An arginine projects from a helix of our target, the HTH LytTR-type domain-containing protein from Lactococcus, and both chains of an antibody Fv gather around it. Every structure and outcome we discuss comes from prediction, and none has been measured.

Here is the target: MKIIKKIDPDKKQTTLIIETWNEREAEKIIQCFDDRVRINTTKGIRLMKRSDVIYVEALRNYLKIHTTDHIDTLRLPLYKIKEILGEDFIQVSRSYLINYNYLTAVEADFVNGMVARVAGLKIPISRTYLKNLYDRMEEEK

And here is our starting antibody: VH: EVQLVESGGGLVKPGGSLRLSCAASGYSISSYDMHWVRQAPGKGLEWIGYIFVYFNFIHYNEKFKTRFTISVDKAKNSAYLQMNSLRAEDTAVYYCTRLPSVKDSDDYWGQGTLVTVSS VL: DIQMTQSPSSLSASVGDRVTITCRASEDISNDLAWYQQKPGKVPKLLIYDTSNLHTGVPSRFSGTGSGTDYTLTISSLQPEDVATYFCQQDDYHTVTFGQGTKLEIK

This is the structural model for those sequences.
Amino acid sequence: MKIIKKIDPDKKQTTLIIETWNEREAEKIIQCFDDRVRINTTKGIRLMKRSDVIYVEALRNYLKIHTTDHIDTLRLPLYKIKEILGEDFIQVSRSYLINYNYLTAVEADFVNGMVARVAGLKIPISRTYLKNLYDRMEEEK
Amino acid sequence: EVQLVESGGGLVKPGGSLRLSCAASGYSISSYDMHWVRQAPGKGLEWIGYIFVYFNFIHYNEKFKTRFTISVDKAKNSAYLQMNSLRAEDTAVYYCTRLPSVKDSDDYWGQGTLVTVSS
Amino acid sequence: DIQMTQSPSSLSASVGDRVTITCRASEDISNDLAWYQQKPGKVPKLLIYDTSNLHTGVPSRFSGTGSGTDYTLTISSLQPEDVATYFCQQDDYHTVTFGQGTKLEIK
């Protein structure tokens, strides 16, 4: 990484300029400075880090956001929470959105078929969503 | 343009074996799941199974999994259906197909290859 | 495995008629349902995906509705070129299942 420092005593704010080759690399740097999102849950407004979210589960009329230390419930379509959480969240079925940063394996399971291992949990993957996961895994190569 | 071409069909006696081939062009077979589907004369579509090469995922209709095996040769960009212990009721046109996904809603079918199981 | 039952198994209708074909799943398939058309002597072709989305190039007289276990394909005004067998297909987690088909003919 090439870092250019330019100091001007008359400036009233700091500017960060990111020159890079794709949106993902820029987003990684941006998230080092602001990883938090504001989410309206059934229990009130929560401020949470994207990095603390492991996966999101759709159940009937609700979403459950599974984090490292708690579960939040909200009334929102899955695609809307995906827009809020950003590009590290991959939809693997109609019911599941996973944080790619917690993905450790993609494997066959005799009971559940294809599963994603996400922070030690087994999250089922439906066939029609396999391409989402494939595309992200090829992008990371 | 995506194309799928089946081959290897023909006449075989009951109890025999046959290997069908599906040559894919216009895309890498490892990037999508590939399905085998059959249609007996005058009958409906019957799904046999699929393979997603990148993940090495293979799933079968329970009816076929003891007699039929799906495989891929990445170098030839081709899928195969090995059929063993063939019976008269296996007489059908066999298709390879790429079914829709959420990222790609197009379907692609080969023209089919006829398998006839008769004494 | 999920069972898919189509109704009717066959039907005859006149040009201009509204045609309805139904598909019932043995369990909730959460709108993961497609409709295919197979004209005589041709390979199957996608009409509708995800219950209600028309595939590119499909005439607007075709529509799909449904939820849960019950799904419907509608042709608002039957045309001669719609003579075909129609299949529903569920696609979830482990397997794919086609309905047995509905043969549509012109009177």
């Amino acid at each position: 990484m090439k870092i250019i420092k330019k100091i001007d005593p008359d400036k009233k704010q700091t500017t960060l300029i990111i020159e890079t080759w794709n949106e993902r690399e820029a987003e990684k740097i941006i998230q080092c400075f602001d990883d938090r999102v504001r989410i309206n849950t059934t229990k009130g407004i929560r401020l949470m880090k994207r990095s603390d979210v492991i996966y999101v589960e759709a159940l009937r009329n609700y979403l459950k956001i599974h984090t490292t230390d708690h579960i939040d419930t909200l009334r929102l379509p899955l695609y809307k929470i995906k827009e809020i959480l950003g590009e590290d969240f991959i939809q693997v079925s109609r019911s599941y959105l996973i944080n790619y940063n917690y993905l450790t394996a993609v494997e066959a399971d005799f009971v559940n078929g294809m599963v994603a291992r996400v922070a030690g949990l087994k999250i089922p993957i439906s066939r029609t969503y396999l391409k989402n996961l494939y595309d992200r895994m090829e992008e990371e190569k | 343009e995506v194309q799928l071409v089946e081959s290897g069909g023909g006449l075989v006696k009951p109890g025999g074996s046959l290997r069908l081939s599906c040559a894919a062009s216009g895309y890498s077979i490892s990037s999508y799941d590939m399905h085998w589907v059959r249609q007996a004369p005058g009958k409906g579509l019957e799904w046999i199974g699929y393979i997603f090469v990148y993940f090495n995922f293979i799933h079968y209709n329970e009816k076929f999994k003891t007699r039929f095996t799906i495989s891929v040769d990445k170098a030839k960009n081709s899928a195969y259906l090995q059929m063993n212990s063939l019976r008269a009721e296996d007489t059908a046109v066999y298709y390879c197909t790429r079914l829709p996904s959420v990222k790609d809603s197009d379907d692609y079918w080969g023209q089919g290859t006829l398998v006839t199981v008769s004494s | 495995d999920i069972q898919m039952t189509q109704s009717p198994s066959s039907l005859s209708a006149s040009v201009g008629d509204r045609v309805t074909i139904t598909c019932r799943a043995s369990e909730d398939i959460s709108n993961d349902l497609a409709w295919y058309q197979q004209k005589p002597g041709k390979v199957p072709k996608l009409l509708i995906y995800d219950t209600s989305n028309l595939h590119t190039g499909v005439p607007s007289r075709f529509s799909g509705t449904g939820s849960g276990t019950d799904y419907t394909l509608t042709i608002s005004s039957l045309q001669p070129e719609d003579v075909a067998t129609y299949f529903c297909q569920q696609d979830d987690y482990h397997t794919v299942t086609f309905g047995q088909g509905t043969k549509l003919e012109i009177k």

Antibody residues are marked HC or LC, for heavy or light chain, and numbered sequentially along each. Unmarked residues are the target's.

Our arginine, Arg127, forms salt bridges with HC Asp33 and LC Asp91. Nearby, aromatic residues of CDR-H2 cover Leu130, Tyr134 and Met137, while the LC reaches Arg94. We compare each mutant with the baseline, the best design so far.

## Mutant 1

With HC Leu99 to Ile and LC Ser30 to Trp, predicted affinity decreases sharply. Originally, the leucine grazes Arg127 and the serine's backbone hydrogen-bonds to Arg94. The mutant cannot be placed reliably, and we cannot separate the two effects.

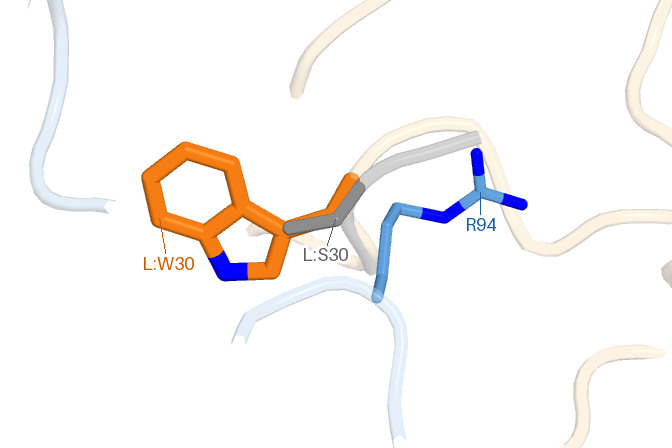
LC Ser30 to Trp is overlaid on the baseline pose near Arg94, with the old side chain gray, the new orange and the target blue. Dashes in these pictures mark polar contacts in a single prediction; the text goes by what most predictions agree on, which may be fewer bonds.

## Mutant 2

HC Asp33 to Gln is computed to be highly unfavorable. The aspartate pairs with Arg127, and with glutamine no convincing complex emerges. An amide can hydrogen-bond but has no charge, which is probably what we are missing.

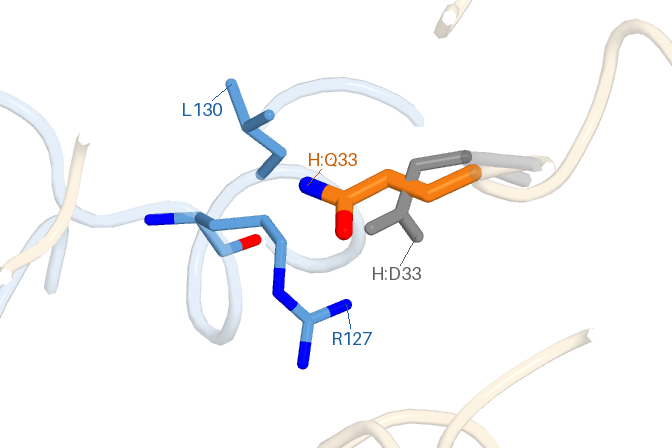
HC Asp33 to Gln is overlaid on the baseline pose beside Arg127 and Leu130.

## Mutant 3

Combine HC Ser101 to Gly with LC Asp91 to His, and the modelled interaction gets much weaker. Both original residues rest against Thr128, and the aspartate bridges to Arg127. The mutant has no dependable pose; a floppier CDR-H3 or a poorly accommodated histidine might be responsible.

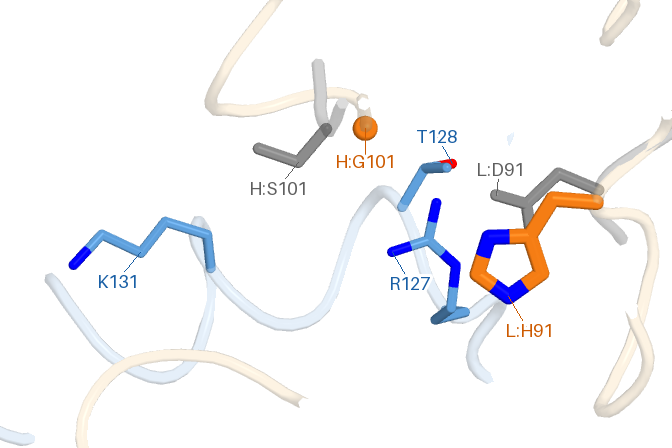
LC Asp91 to His and HC Ser101 to Gly are overlaid on the baseline pose near Arg127, Thr128 and Lys131.

## Mutant 4

HC Tyr50 to Asn with HC Lys103 to Asn leaves predicted affinity about the same. The tyrosine's packing on Arg127 and the lysine's salt bridge to Asp135 disappear. Instead, HC Asn50 hydrogen-bonds to Tyr62 and HC Asn103 brushes Arg94. The antibody sits differently, so we learn little about the original pose, and we keep our baseline.

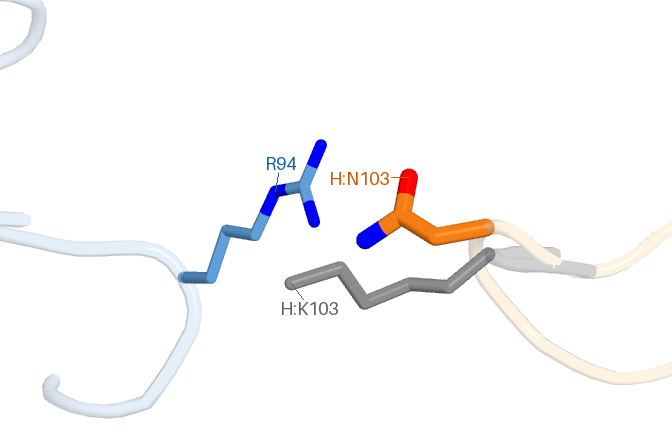
HC Lys103 to Asn appears near Arg94, with the old binder overlaid on the new pose.

## Mutant 5

The HC Phe55 to Lys mutant is expected to be a far weaker binder. The phenylalanine nestles among Val106, Leu130, Leu133, Tyr134 and Met137, whereas lysine yields no trustworthy complex. Burying a charge in such greasy surroundings is likely too costly.

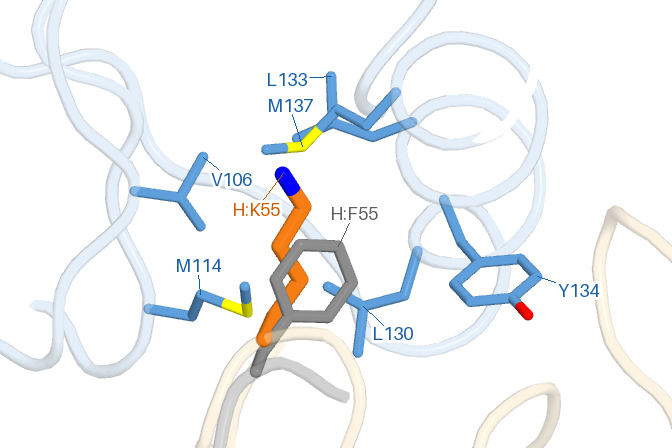
HC Phe55 to Lys is overlaid on the baseline pose among Val106, Leu130, Leu133, Tyr134 and Met137.

## Mutant 6

With HC Phe55 to Arg, predicted affinity again decreases steeply, and no reliable pose remains. Arginine has a flat end, somewhat like a ring, but it too is charged. Together, these mutants suggest that the patch needs a nonpolar partner.

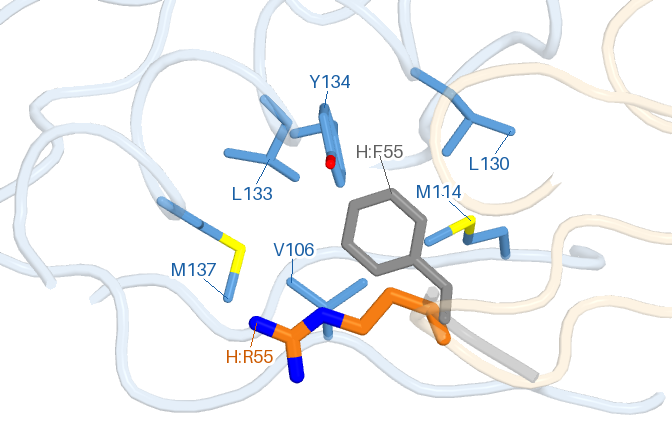
HC Phe55 to Arg is overlaid on the baseline pose among Val106, Met114, Leu130 and Tyr134.

## Mutant 7

HC Ser31 to Val plus HC Tyr50 to Glu is computed to be very unfavorable. The serine hydrogen-bonds to Tyr134 and, through backbone, to Lys131; the tyrosine lies against Arg127. You might expect glutamate to suit an arginine, but this pair gives no credible complex, and either substitution could be responsible.

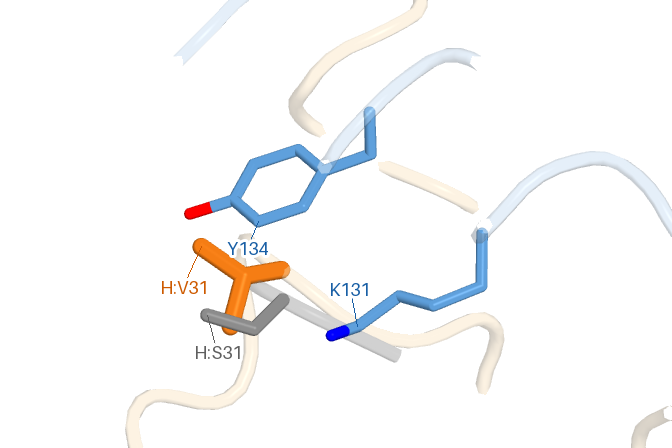
HC Ser31 to Val is shown with Lys131 and Tyr134.

## Mutant 8

Change HC Lys103 to Tyr, and the modelled interaction gets weaker. Tyrosine keeps the contact with Lys131 but gives up Asn132 and the Asp135 salt bridge. Elsewhere, HC Tyr54 gains Glu138, while LC His94 loses its hydrogen bond to the Asn112 backbone. The polar losses plausibly outweigh the new packing.

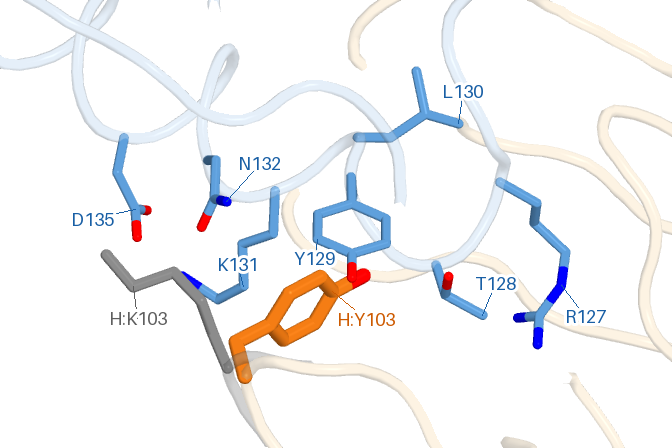
HC Lys103 to Tyr is shown with Lys131, Asn132 and Asp135.

## Mutant 9

LC Asp91 to Tyr is computed to be roughly neutral, so the baseline stays. Tyrosine only skims Arg127 and Thr128, and Arg127 loses both this salt bridge and its hydrogen bond with the HC Pro100 backbone. The contacts do not explain this tolerance, but lost charge alone now seems unlikely to account for mutant 3.

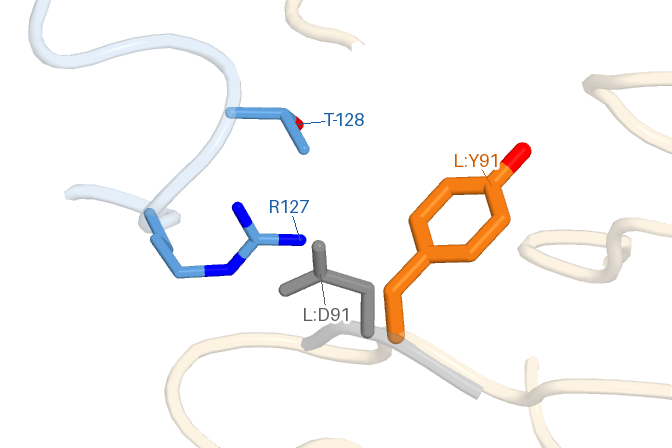
LC Asp91 to Tyr appears beside Arg127 and Thr128.

## Mutant 10

With HC Leu99 to Tyr, predicted affinity decreases. Leucine hardly reaches Arg127, while tyrosine packs against it. More contact is no guarantee of improvement, and here the contacts leave the penalty unexplained.

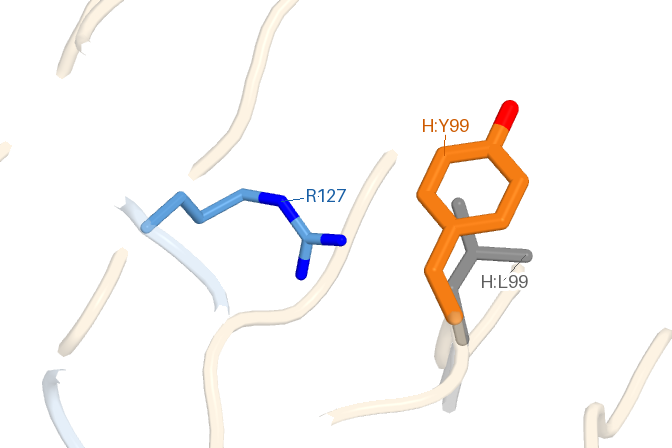
HC Leu99 to Tyr is shown with Arg127.

## Mutant 11

The HC Phe52 to Tyr mutant is expected to be a stronger binder, and becomes our baseline. The ring stays on Leu130 but leaves Tyr134. Meanwhile, HC Tyr54 picks up Glu138, and HC Phe57 trades Glu107 for Gly113. The added hydroxyl shows no hydrogen bond to the target, so the benefit may come from CDR-H2 settling differently.

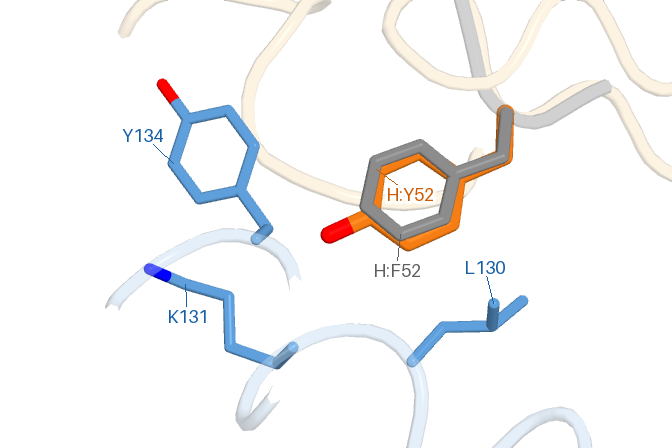
HC Phe52 to Tyr appears with Leu130, Lys131 and Tyr134.

## Mutant 12

With HC Tyr50 to Arg, the modelled interaction gets far weaker. A ring that lies against Arg127 becomes another positive charge, and the antibody finds no convincing placement. Repulsion is a reasonable inference.

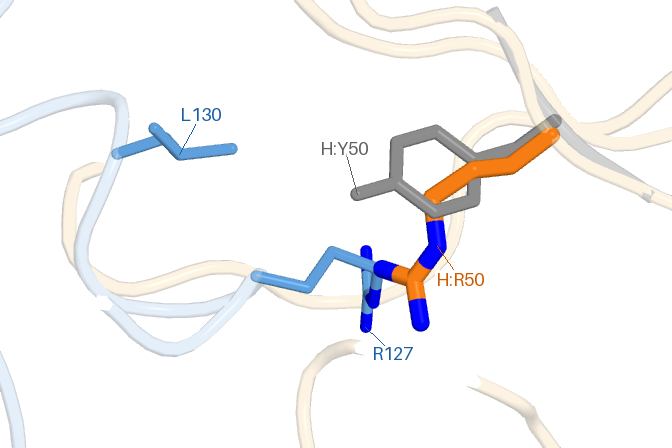
HC Tyr50 to Arg is overlaid on the baseline pose near Arg127 and Leu130.

## Mutant 13

Pair HC Asp33 to Ile with HC Lys103 to Ser, and predicted affinity decreases greatly. The salt-bridge partners of Arg127 and Asp135 both go, leaving no dependable pose. That fits mutants 2 and 8, though we cannot apportion the loss.

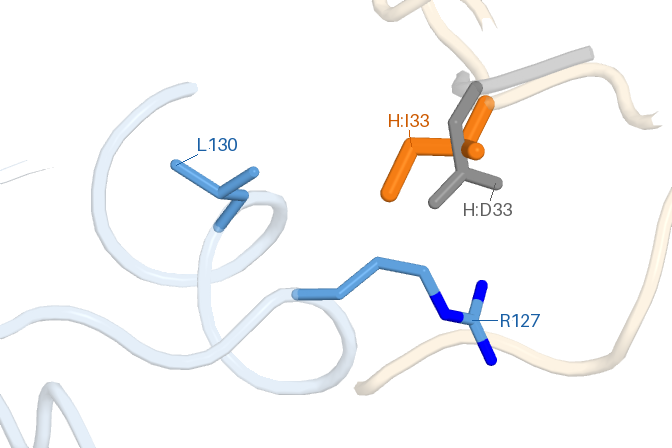
HC Asp33 to Ile is overlaid on the baseline pose beside Arg127 and Leu130.

## Mutant 14

HC Leu99 to Pro is computed to be unfavorable. Either residue merely grazes Arg127, but neighboring HC Pro100 loses its backbone hydrogen bond to that arginine. HC Phe55 also loses Met114, HC Phe57 shifts, and LC Asn31 gains a backbone hydrogen bond to Arg94. Consecutive prolines may distort the base of CDR-H3.

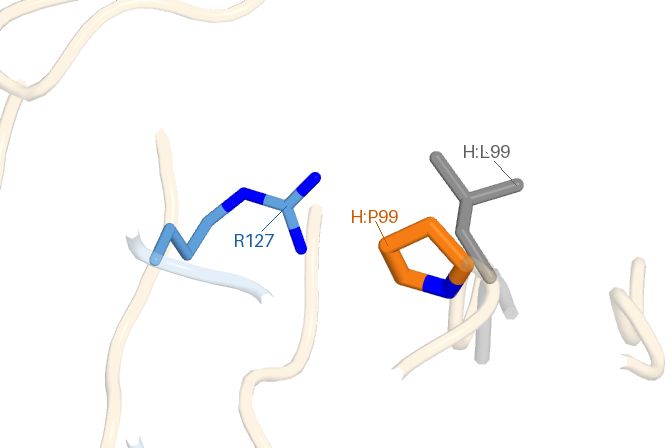
HC Leu99 to Pro is shown with Arg127.

## Mutant 15

With HC Tyr32 to His and LC Asp32 to Glu, predicted affinity increases, and we carry both forward. Histidine packs against Lys131 as tyrosine does. The LC aspartate, salt-bridged to Arg94 at the start, only brushes it in the outgoing baseline; glutamate packs against it and restores the bridge. Elsewhere, LC His94 loses Gly113. Glutamate's longer reach is an appealing explanation, but neither substitution is tested alone.

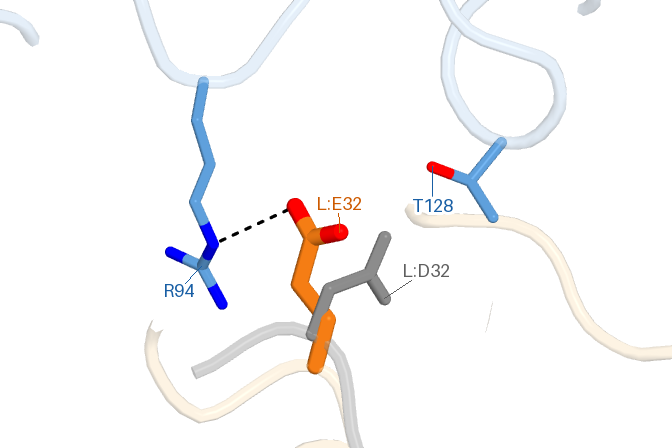
LC Asp32 to Glu appears with Arg94 and Thr128.

## Mutant 16

The mutant combining HC Ser30 to Ala with HC Tyr50 to His is expected to be a much weaker binder. Locally little changes: alanine still skims Tyr134, and histidine still lies against Arg127. But hydrogen bonds from HC Pro100 to Arg127 and LC His94 to Met114 vanish, while HC Phe57 repacks. Those indirect losses may matter, whichever substitution causes them.

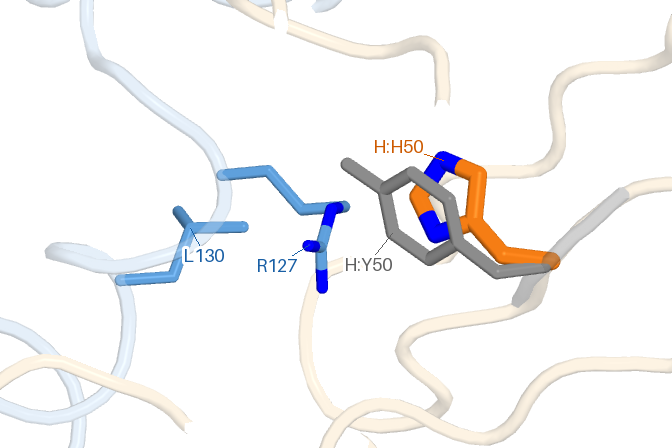
HC Tyr50 to His is shown with Arg127 and Leu130.

## What this target wants

Our best design carries HC Phe52 to Tyr, HC Tyr32 to His and LC Asp32 to Glu. It is expected to be a far stronger binder than the start, with moderate confidence in the modelled interface.

Here is its sequence: VH: EVQLVESGGGLVKPGGSLRLSCAASGYSISSHDMHWVRQAPGKGLEWIGYIYVYFNFIHYNEKFKTRFTISVDKAKNSAYLQMNSLRAEDTAVYYCTRLPSVKDSDDYWGQGTLVTVSS VL: DIQMTQSPSSLSASVGDRVTITCRASEDISNELAWYQQKPGKVPKLLIYDTSNLHTGVPSRFSGTGSGTDYTLTISSLQPEDVATYFCQQDDYHTVTFGQGTKLEIK

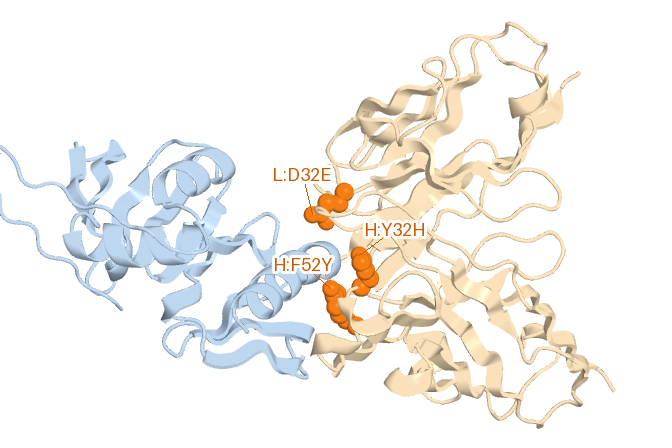
The final complex shows the target in pale blue and the antibody in pale orange, with the substituted side chains as orange spheres.

So what do the predictions favor? First, enclose Arg127, with a carboxylate at HC 33, a tyrosine at HC 50, and hydrogen bonds from HC His35 and the HC Pro100 backbone. The second salt bridge, from LC Asp91, appears more negotiable, since tyrosine is tolerated there.

Second, cover the hydrophobic patch around Leu130, Tyr134 and Met137 with aromatic rings: HC Phe55 at its center, flanked by HC Tyr52, HC Tyr54 and HC Phe57. Third, match the outlying charges, offering HC Lys103 to Asp135, and LC Glu32 and LC Asp50 to Arg94.

The predictions argue against a positive charge at HC 50 or HC 55, against neutralizing HC Asp33, and against tyrosine at HC 103. They also favor leucine over tyrosine or proline at HC 99, a reminder that a residue can matter while scarcely touching the target.